# Fitting a minibinder to a Streptomyces thioesterase

A surface of greasy side chains and exposed backbone poses a double chemical problem: a partner has to cover the hydrocarbon while supplying hydrogen bonds to the polar groups it takes away from water. Our target, a thioesterase II family protein from Streptomyces, offered such a surface to a 66-residue minibinder. All structures and binding effects here were computed, and none was tested experimentally.

The target sequence: MTRYLRRGGPRHDGRLRMFCFPYAGGGASAYAGWQRWLGTGIEVLPVQLPGREGRMTEPRFTDLPALVADLDRELGEELDHPHVLFGHSMGALIAFALAQHRRARGERLPLALLLGAHHGRGHV

The starting binder: MKYVVIKLNEDEALVIDLEKEKAFIVPVEEAEKYLDDPDEVAPVLKIKGSKFVVIDEDGNGVEVYN

Co-folded model of the target and the binder:
């Protein structure tokens, strides 16, 4: 199991996968409760980035293409399943760049990109 | 389950057809026919002040305002 996903996921149960990328000031925990909120038809997979939360001791990527290449290498098998990508702000940039990276390589693409902007910080 | 339905705003919902592996946007009043349970309420992807861009597998984008 890659360090980009939390222990126990993804399940191999045929559900659509939603990979959720954090914004600059957050981590995978920003999506806590989304699985319950979005219901049983979709498996919510918050992405854990180096230098955040459970990966705090790993250096952050400072080069978007390098991060995207690492994501594709480490998540590629999980992305070869019907999926969508969700991202806010920085997370939207990551999700879009990952999809373009995979398109350039002829790899399976997300069925949709949900690219948004977050109004302020959610934890305040 | 054949469909995943997510409301994006008061007017529009994203529908994902799991059998055909296609995603499309419909008016909210049309979204109910994609729910398996007539008593089910589709979740709303509510992120305050959000603008969503839904981009399909062909790279065509649709802007959806939340």
């Amino acid at each position: 199991m890659t360090r980009y996903l939390r222990r126990g996921g993804p399940r191999h149960d045929g559900r659509l996968r939603m990979f959720c990328f954090p914004y600059a000031g957050g981590g995978a925990s920003a999506y806590a409760g989304w699985q319950r909120w979005l219901g049983t038809g979709i498996e919510v997979l918050p992405v854990q980035l180096p230098g955040r939360e459970g990966r705090m001791t790993e250096p952050r990527f400072t080069d978007l293409p390098a991060l995207v290449a690492d994501l594709d290498r480490e998540l590629g098998e999980e992305l070869d399943h019907p999926h969508v990508l969700f991202g806010h702000s920085m997370g939207a940039l990551i999700a879009f760049a990952l999809a373009q990276h995979r398109r350039a390589r002829g790899e399976r693409l997300p069925l949709a990109l949900l690219l948004g902007a977050h109004h302020g910080r959610g934890h305040v | 389950m054949k469909y995943v339905v997510i409301k994006l705003n008061e007017d529009e919902a994203l529908v994902i057809d799991l059998e055909k592996e296609k995603a499309f946007i419909v008016p909210v009043e049309e979204a109910e026919k994609y729910l398996d349970d007539p008593d089910e309420v589709a979740p709303v992807l509510k992120i305050k002040g959000s603008k969503f861009v839904v981009i399909d597998e062909d790279g065509n984008g649709v802007e959806v305002y939340n």

At the outset, the binder's fourth strand paired with the target backbone at Leu113 and Leu115, while the preceding loop lay against target Trp34, Trp37 and Leu38. Each candidate was made from the current lead, the best design up to that point, and compared with it.

## Glu21Leu and Ser50Asn

Introducing leucine in place of Glu21 and asparagine in place of Ser50 decreased the binder's predicted affinity. Glu21, on the third strand, had formed a salt bridge with target Arg108. Leucine added packing on target Leu111 but could not pair with that charge, a plausible cost. Position 50 only grazed the target with either side chain.

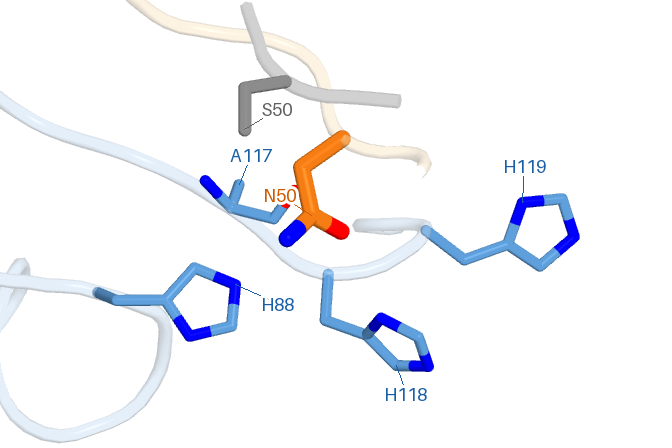
Asparagine in place of Ser50 near target His88, Ala117 and His119, with the old side chain gray, the new one orange and target residues blue. These views use one predicted model apiece and draw its polar contacts as dashes; only those that persist from model to model count as bonds in the text.

## Glu21Ile and Lys51Pro

With isoleucine in place of Glu21 and proline in place of Lys51, the next candidate's predicted binding was judged far worse. The salt bridge again gave way to hydrophobic contact. Pro51 gained a backbone hydrogen bond to target Ala117, but proline fits poorly in strands, and binder Ile55 lost contact with target Phe96. The starting design remained the current lead.

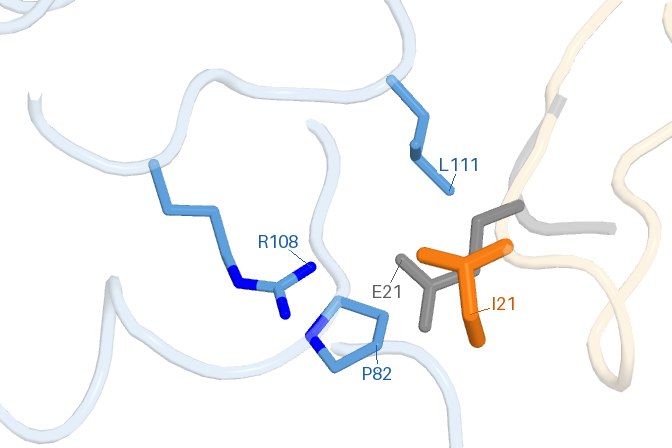
Isoleucine in place of Glu21, with target Pro82, Arg108 and Leu111.

## Phe52Leu and Glu57Ala

For leucine in place of Phe52 and alanine in place of Glu57, the computed verdict was much improved binding. On the fourth strand, phenylalanine had rested on target Phe86 and Gly116. Leucine settled against target Leu114 and Leu115, and binder Val54 joined it on Leu114, suggesting a closer fit between the strands. Loop position 57 made only glancing contacts before and after. Both mutations were carried forward, their shares of the gain unresolved.

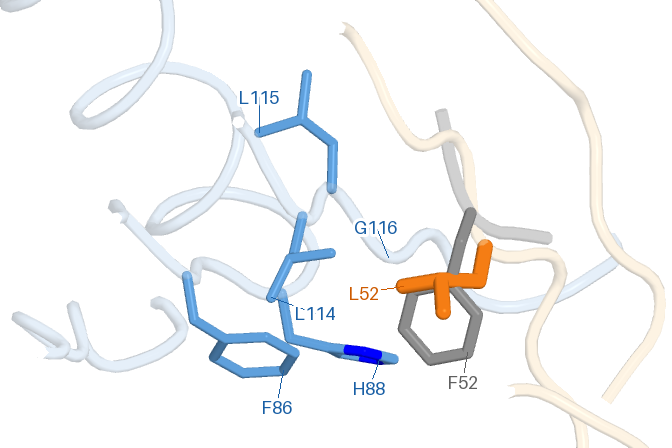
Leucine in place of Phe52, with target Phe86, Leu114, Leu115 and Gly116.

## Val44Tyr and Lys51Ile

With tyrosine in place of Val44 and isoleucine in place of Lys51, the binder was predicted to hold the target about as firmly. Tyr44 preserved a backbone hydrogen bond to target Trp37. Ile51 packed on target Leu114, while the bonds to target Ala117 and Leu115 each moved one binder residue earlier. The strand had apparently slipped, trading similar contacts, and the current lead stayed.

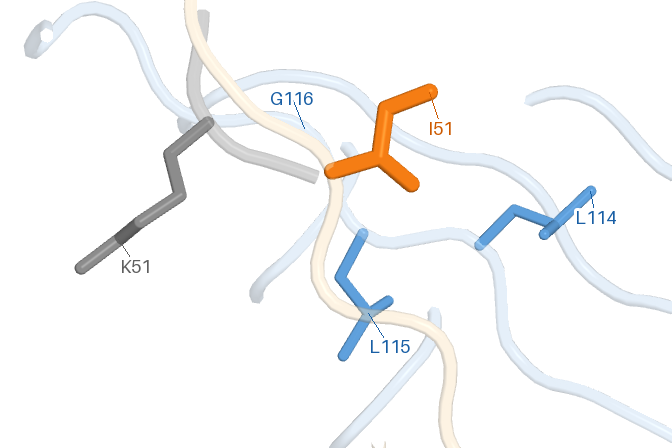
Isoleucine in place of Lys51 beside target Leu114, Leu115 and Gly116, with the old binder laid onto the new pose.

## Pro43Glu, Gly49Ser and Leu52Phe

Together, glutamate in place of Pro43, serine in place of Gly49 and phenylalanine in place of Leu52 were a predicted setback for binding. Glu43 exchanged packing on target Leu38 for a backbone bond to target Trp37, which binder Val44 and Leu45 released. Ser49 lost glycine's backbone bond to target His119. Phe52 left the target's two leucines for Gly116, consistent with leucine fitting better, though any of these losses could have mattered.

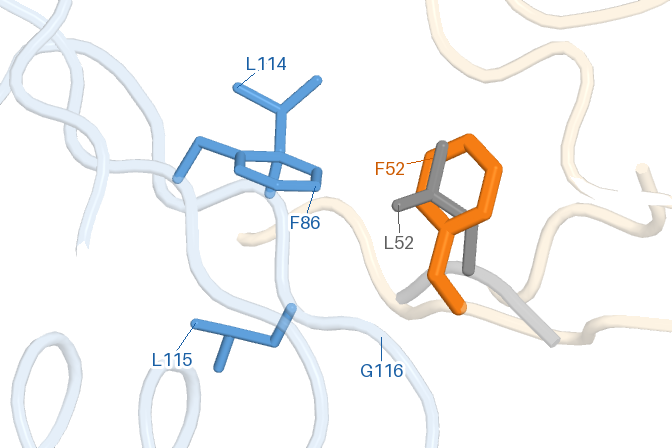
Phenylalanine in place of Leu52, with target Phe86, Leu114, Leu115 and Gly116.

## Val44Leu and Val53Thr

Introducing leucine in place of Val44 and threonine in place of Val53 left predicted affinity essentially unchanged. Leu44 lost the hydrogen bond to target Trp37, while binder Ile47 gained packing on target His88. Threonine, branched like valine and similarly suited to strands, kept the backbone bond to target Leu115. Neither mutation was adopted.

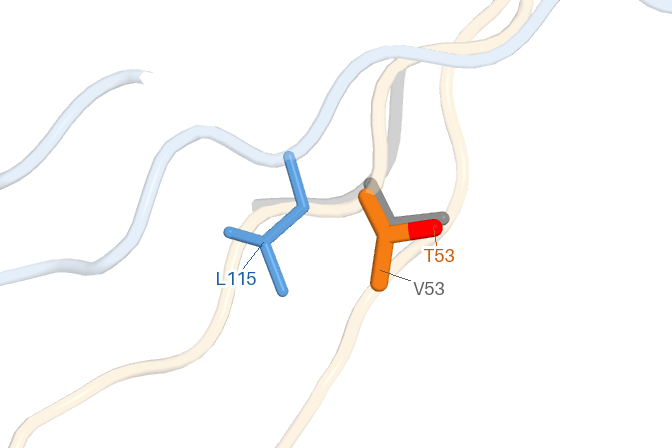
Threonine in place of Val53, beside target Leu115.

## Ala42Gly, Pro43Asn and Ile47Lys

A candidate with glycine in place of Ala42, asparagine in place of Pro43 and lysine in place of Ile47 was judged a better binder in the model. Gly42 made a backbone bond to target Trp37, where alanine had no steady contact, and binder Val41 took over from proline on target Leu38. Asn43 and Lys47 only brushed the target, and packing on target Trp34 was lost. Adding glycine and removing proline may have freed the loop to reseat itself. This became the current lead.

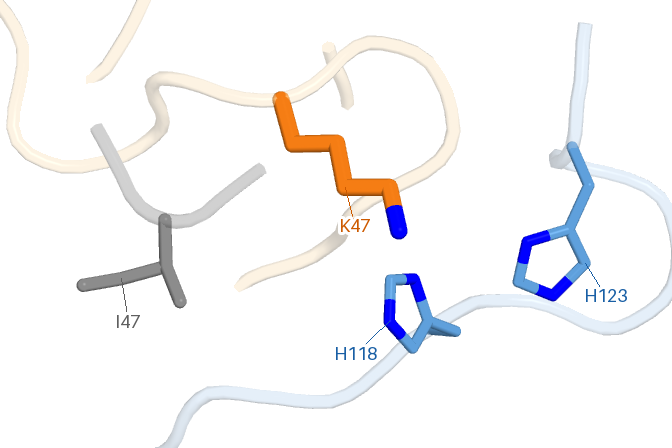
Lysine in place of Ile47 near target His118 and His123, with the old binder laid onto the new pose.

## Asn43Asp and Lys47Leu

For aspartate in place of Asn43 and leucine in place of Lys47, the computed verdict was sharply worsened binding. Leu47 reached target Trp34 and Phe86, and Asp43 bonded to the backbone of target Trp37. However, binder Gly42 lost its own bond there, and Val41 left target Leu38. The new hydrophobic contacts may have come at the expense of the loop's seating.

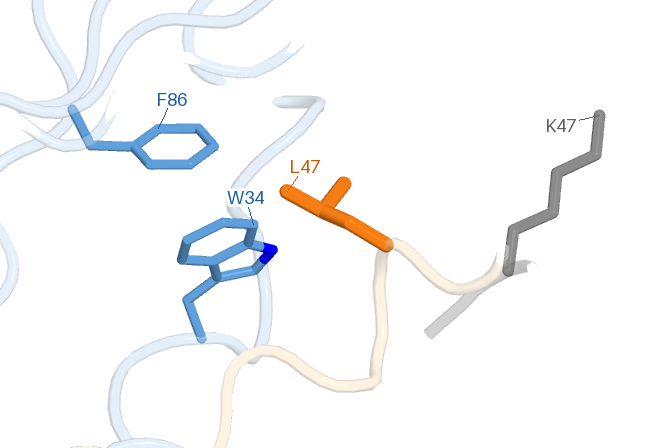
Leucine in place of Lys47 against target Trp34 and Phe86, with the old binder laid onto the new pose.

## Met1Tyr and Lys46Leu

With tyrosine in place of Met1 and leucine in place of Lys46, the binder was expected to hold the target less firmly. Methionine had hardly reached the target, whereas tyrosine hydrogen-bonded to target Thr40 and packed there and on Gly41. Leu46 lost lysine's packing on target Trp37, a ring well suited to that long side chain. The loop contacts of binder Val41 and Gly42 also disappeared, perhaps outweighing the gain.

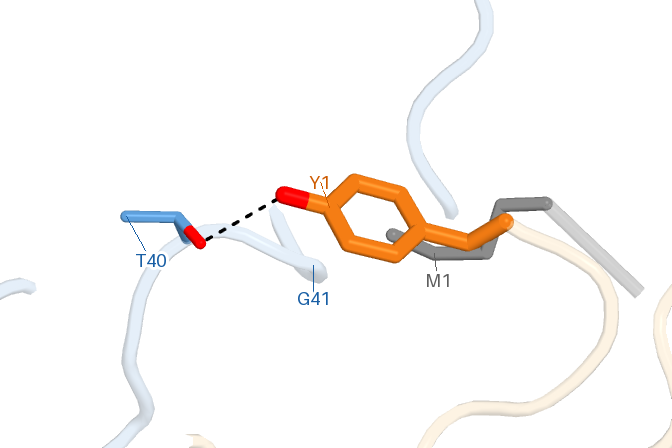
Tyrosine in place of Met1, with target Thr40 and Gly41.

## Leu14Glu and Lys51Phe

Glutamate in place of Leu14 and phenylalanine in place of Lys51 were a major predicted setback. Leu14, on the second strand, had packed on target Leu114, and Lys51 had lain against target Ala117 and His119. The candidate could not be placed reliably, so its contacts were unknown. A carboxylate facing hydrophobic Leu114 was one plausible cause.

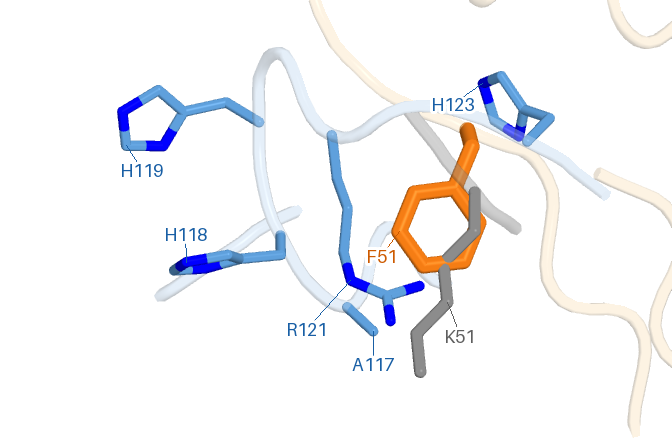
Phenylalanine in place of Lys51, with target Ala117, His118, His119, Arg121 and His123.

## Val44Ile and Lys48Gln

Introducing isoleucine in place of Val44 and glutamine in place of Lys48 lowered predicted affinity. Val44 had by now come to rest on target Phe86, and isoleucine reached Trp34 as well. Position 48 made no lasting contact either way. Binder Leu52 lost Phe86, and Val41 and Gly42 again lost their contacts, so the extra bulk may have displaced its neighbors.

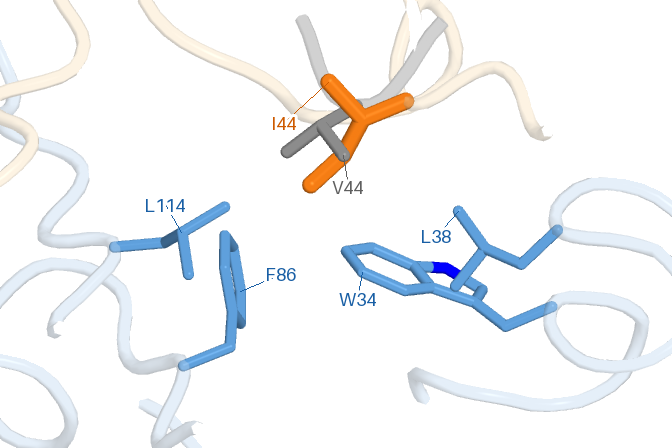
Isoleucine in place of Val44, with target Trp34, Leu38, Phe86 and Leu114.

## Gly42Ala and Ala57Glu

With alanine in place of Gly42 and glutamate in place of Ala57, modeled binding was judged far worse. These reversions removed two hydrogen bonds made by the binder's backbone, from position 42 to target Trp37 and from position 57 to target Arg103. The pose shifted, and binder Ile16 and Glu21 left target Leu111. Small residues may have allowed a closer approach at either position, or both.

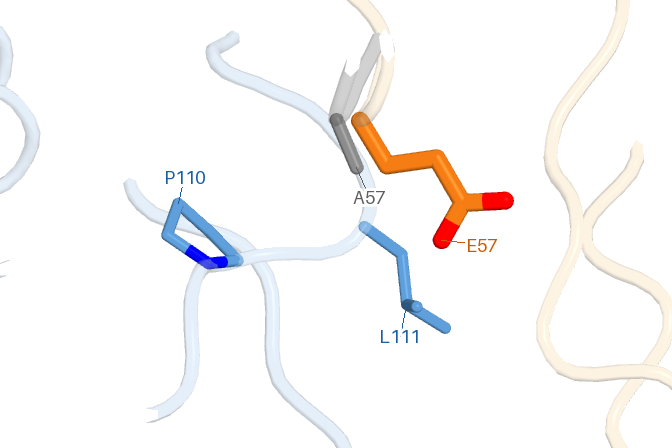
Glutamate in place of Ala57, with target Pro110 and Leu111.

## Leu14Phe and Leu52Glu

For phenylalanine in place of Leu14 and glutamate in place of Leu52, the computed verdict was greatly worsened binding. No trustworthy arrangement of the complex emerged. Leu52 had nestled among target Phe86, Leu114 and Leu115, where burying a charge would be costly. The larger ring at position 14 might also have crowded target Leu114.

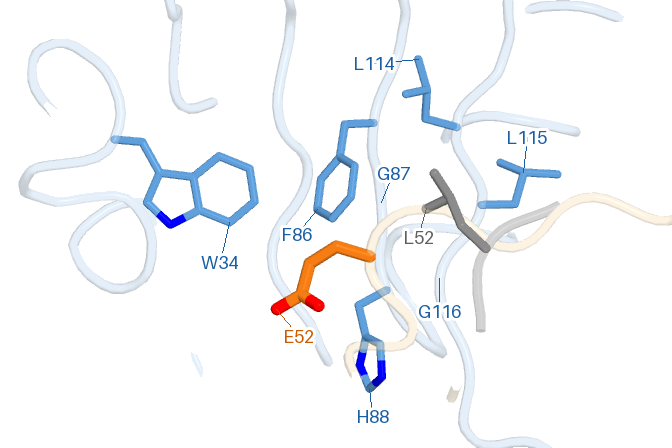
Glutamate in place of Leu52 near target Phe86, Leu114 and Leu115, with the variant laid onto the earlier design's pose.

## Glu21Lys and Lys48Tyr

With lysine in place of Glu21 and tyrosine in place of Lys48, the binder was predicted to hold the target much less firmly. Lys21 kept the packing on target Leu111 but put a positive charge beside Arg108, presumably turning attraction into repulsion. Tyr48 found target Trp34, while binder Val41 and Gly42 once more lost their hold.

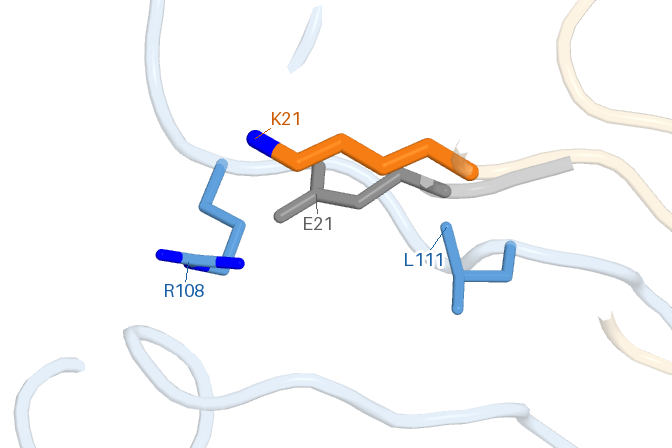
Lysine in place of Glu21, with target Arg108 and Leu111.

## Glu40Gly and Val53Thr

Glycine in place of Glu40 and threonine in place of Val53 were a predicted improvement for binding. Gly40 lightly touched target Arg36 and Trp37, where glutamate had made no steady contact, and Thr53 retained the backbone bond to target Leu115. Threonine had appeared earlier in a neutral pair, which hinted at a benefit from loop flexibility, but the contacts did not explain the gain. Both mutations entered the current lead.

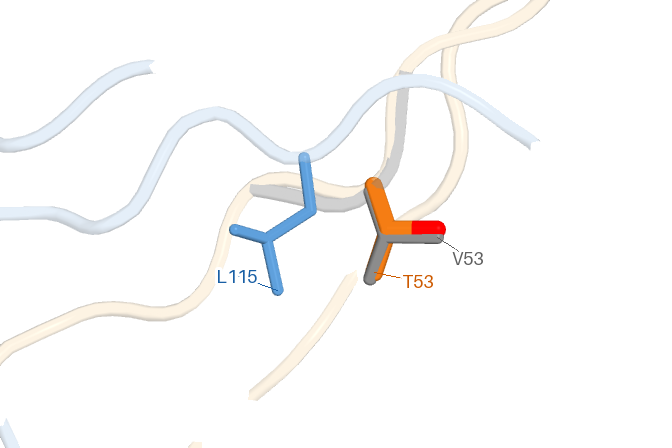
Threonine in place of Val53, next to target Leu115.

## Ile6Ala and Ala23Leu

Introducing alanine in place of Ile6 and leucine in place of Ala23 greatly decreased predicted affinity. Ile6, on the first strand, had packed on target Met18 and Ile42, and the shorter alanine reached neither, probably leaving a gap. Leu23 gained packing on target Ala112, but binder Asn43 lost a hydrogen bond to target Trp37, and Val44 left target Phe86.

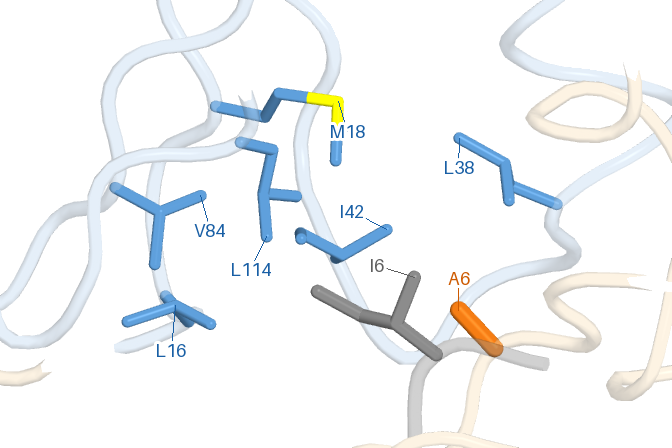
Alanine in place of Ile6, with target Leu16, Met18, Leu38, Ile42, Val84 and Leu114.

## What this target asked of a binder

The best design overall carried Gly40, Gly42, Asn43, Lys47, Leu52, Thr53 and Ala57. Its interface was modeled with confidence, and its predicted binding was far better than that of the starting design.

The final binder: MKYVVIKLNEDEALVIDLEKEKAFIVPVEEAEKYLDDPDGVGNVLKKKGSKLTVIDADGNGVEVYN

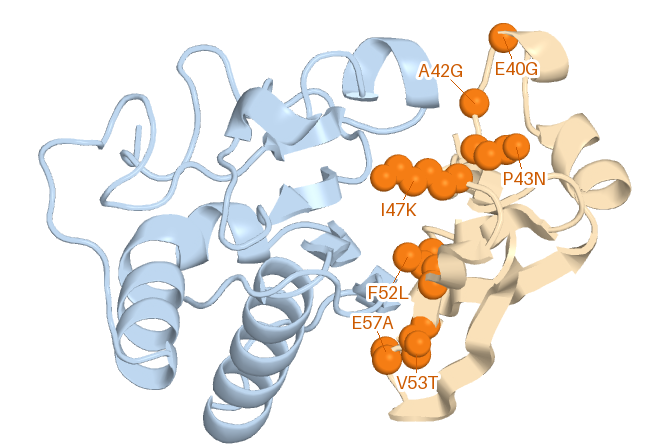
The final complex, with the target pale blue, the binder pale orange and side chains that differ from the start as orange spheres.

Because mutations came in groups, the lessons for single positions were inferences. The predictions favored a strand pairing with target Leu113 and Leu115 through binder Ile55 and Thr53, with leucine at 52 against target Phe86 and Leu114. Aliphatic side chains completed the cover: binder Ile6 on target Met18 and Ile42, and binder Val4, Ile16 and Leu18 on target Leu16. At the edges, the models favored glutamate at 21 facing target Arg108, a small residue at 57, and a flexible loop with glycines at 40 and 42, holding target Trp37 and Leu38 through binder Gly42, Lys46 and Val41.

The predictions argued against charge at binder positions 14 and 52, proline at 51, shrinking Ile6, giving up the acid at 21, and reaching for target Trp34 at the cost of the loop's hold on Trp37 and Leu38.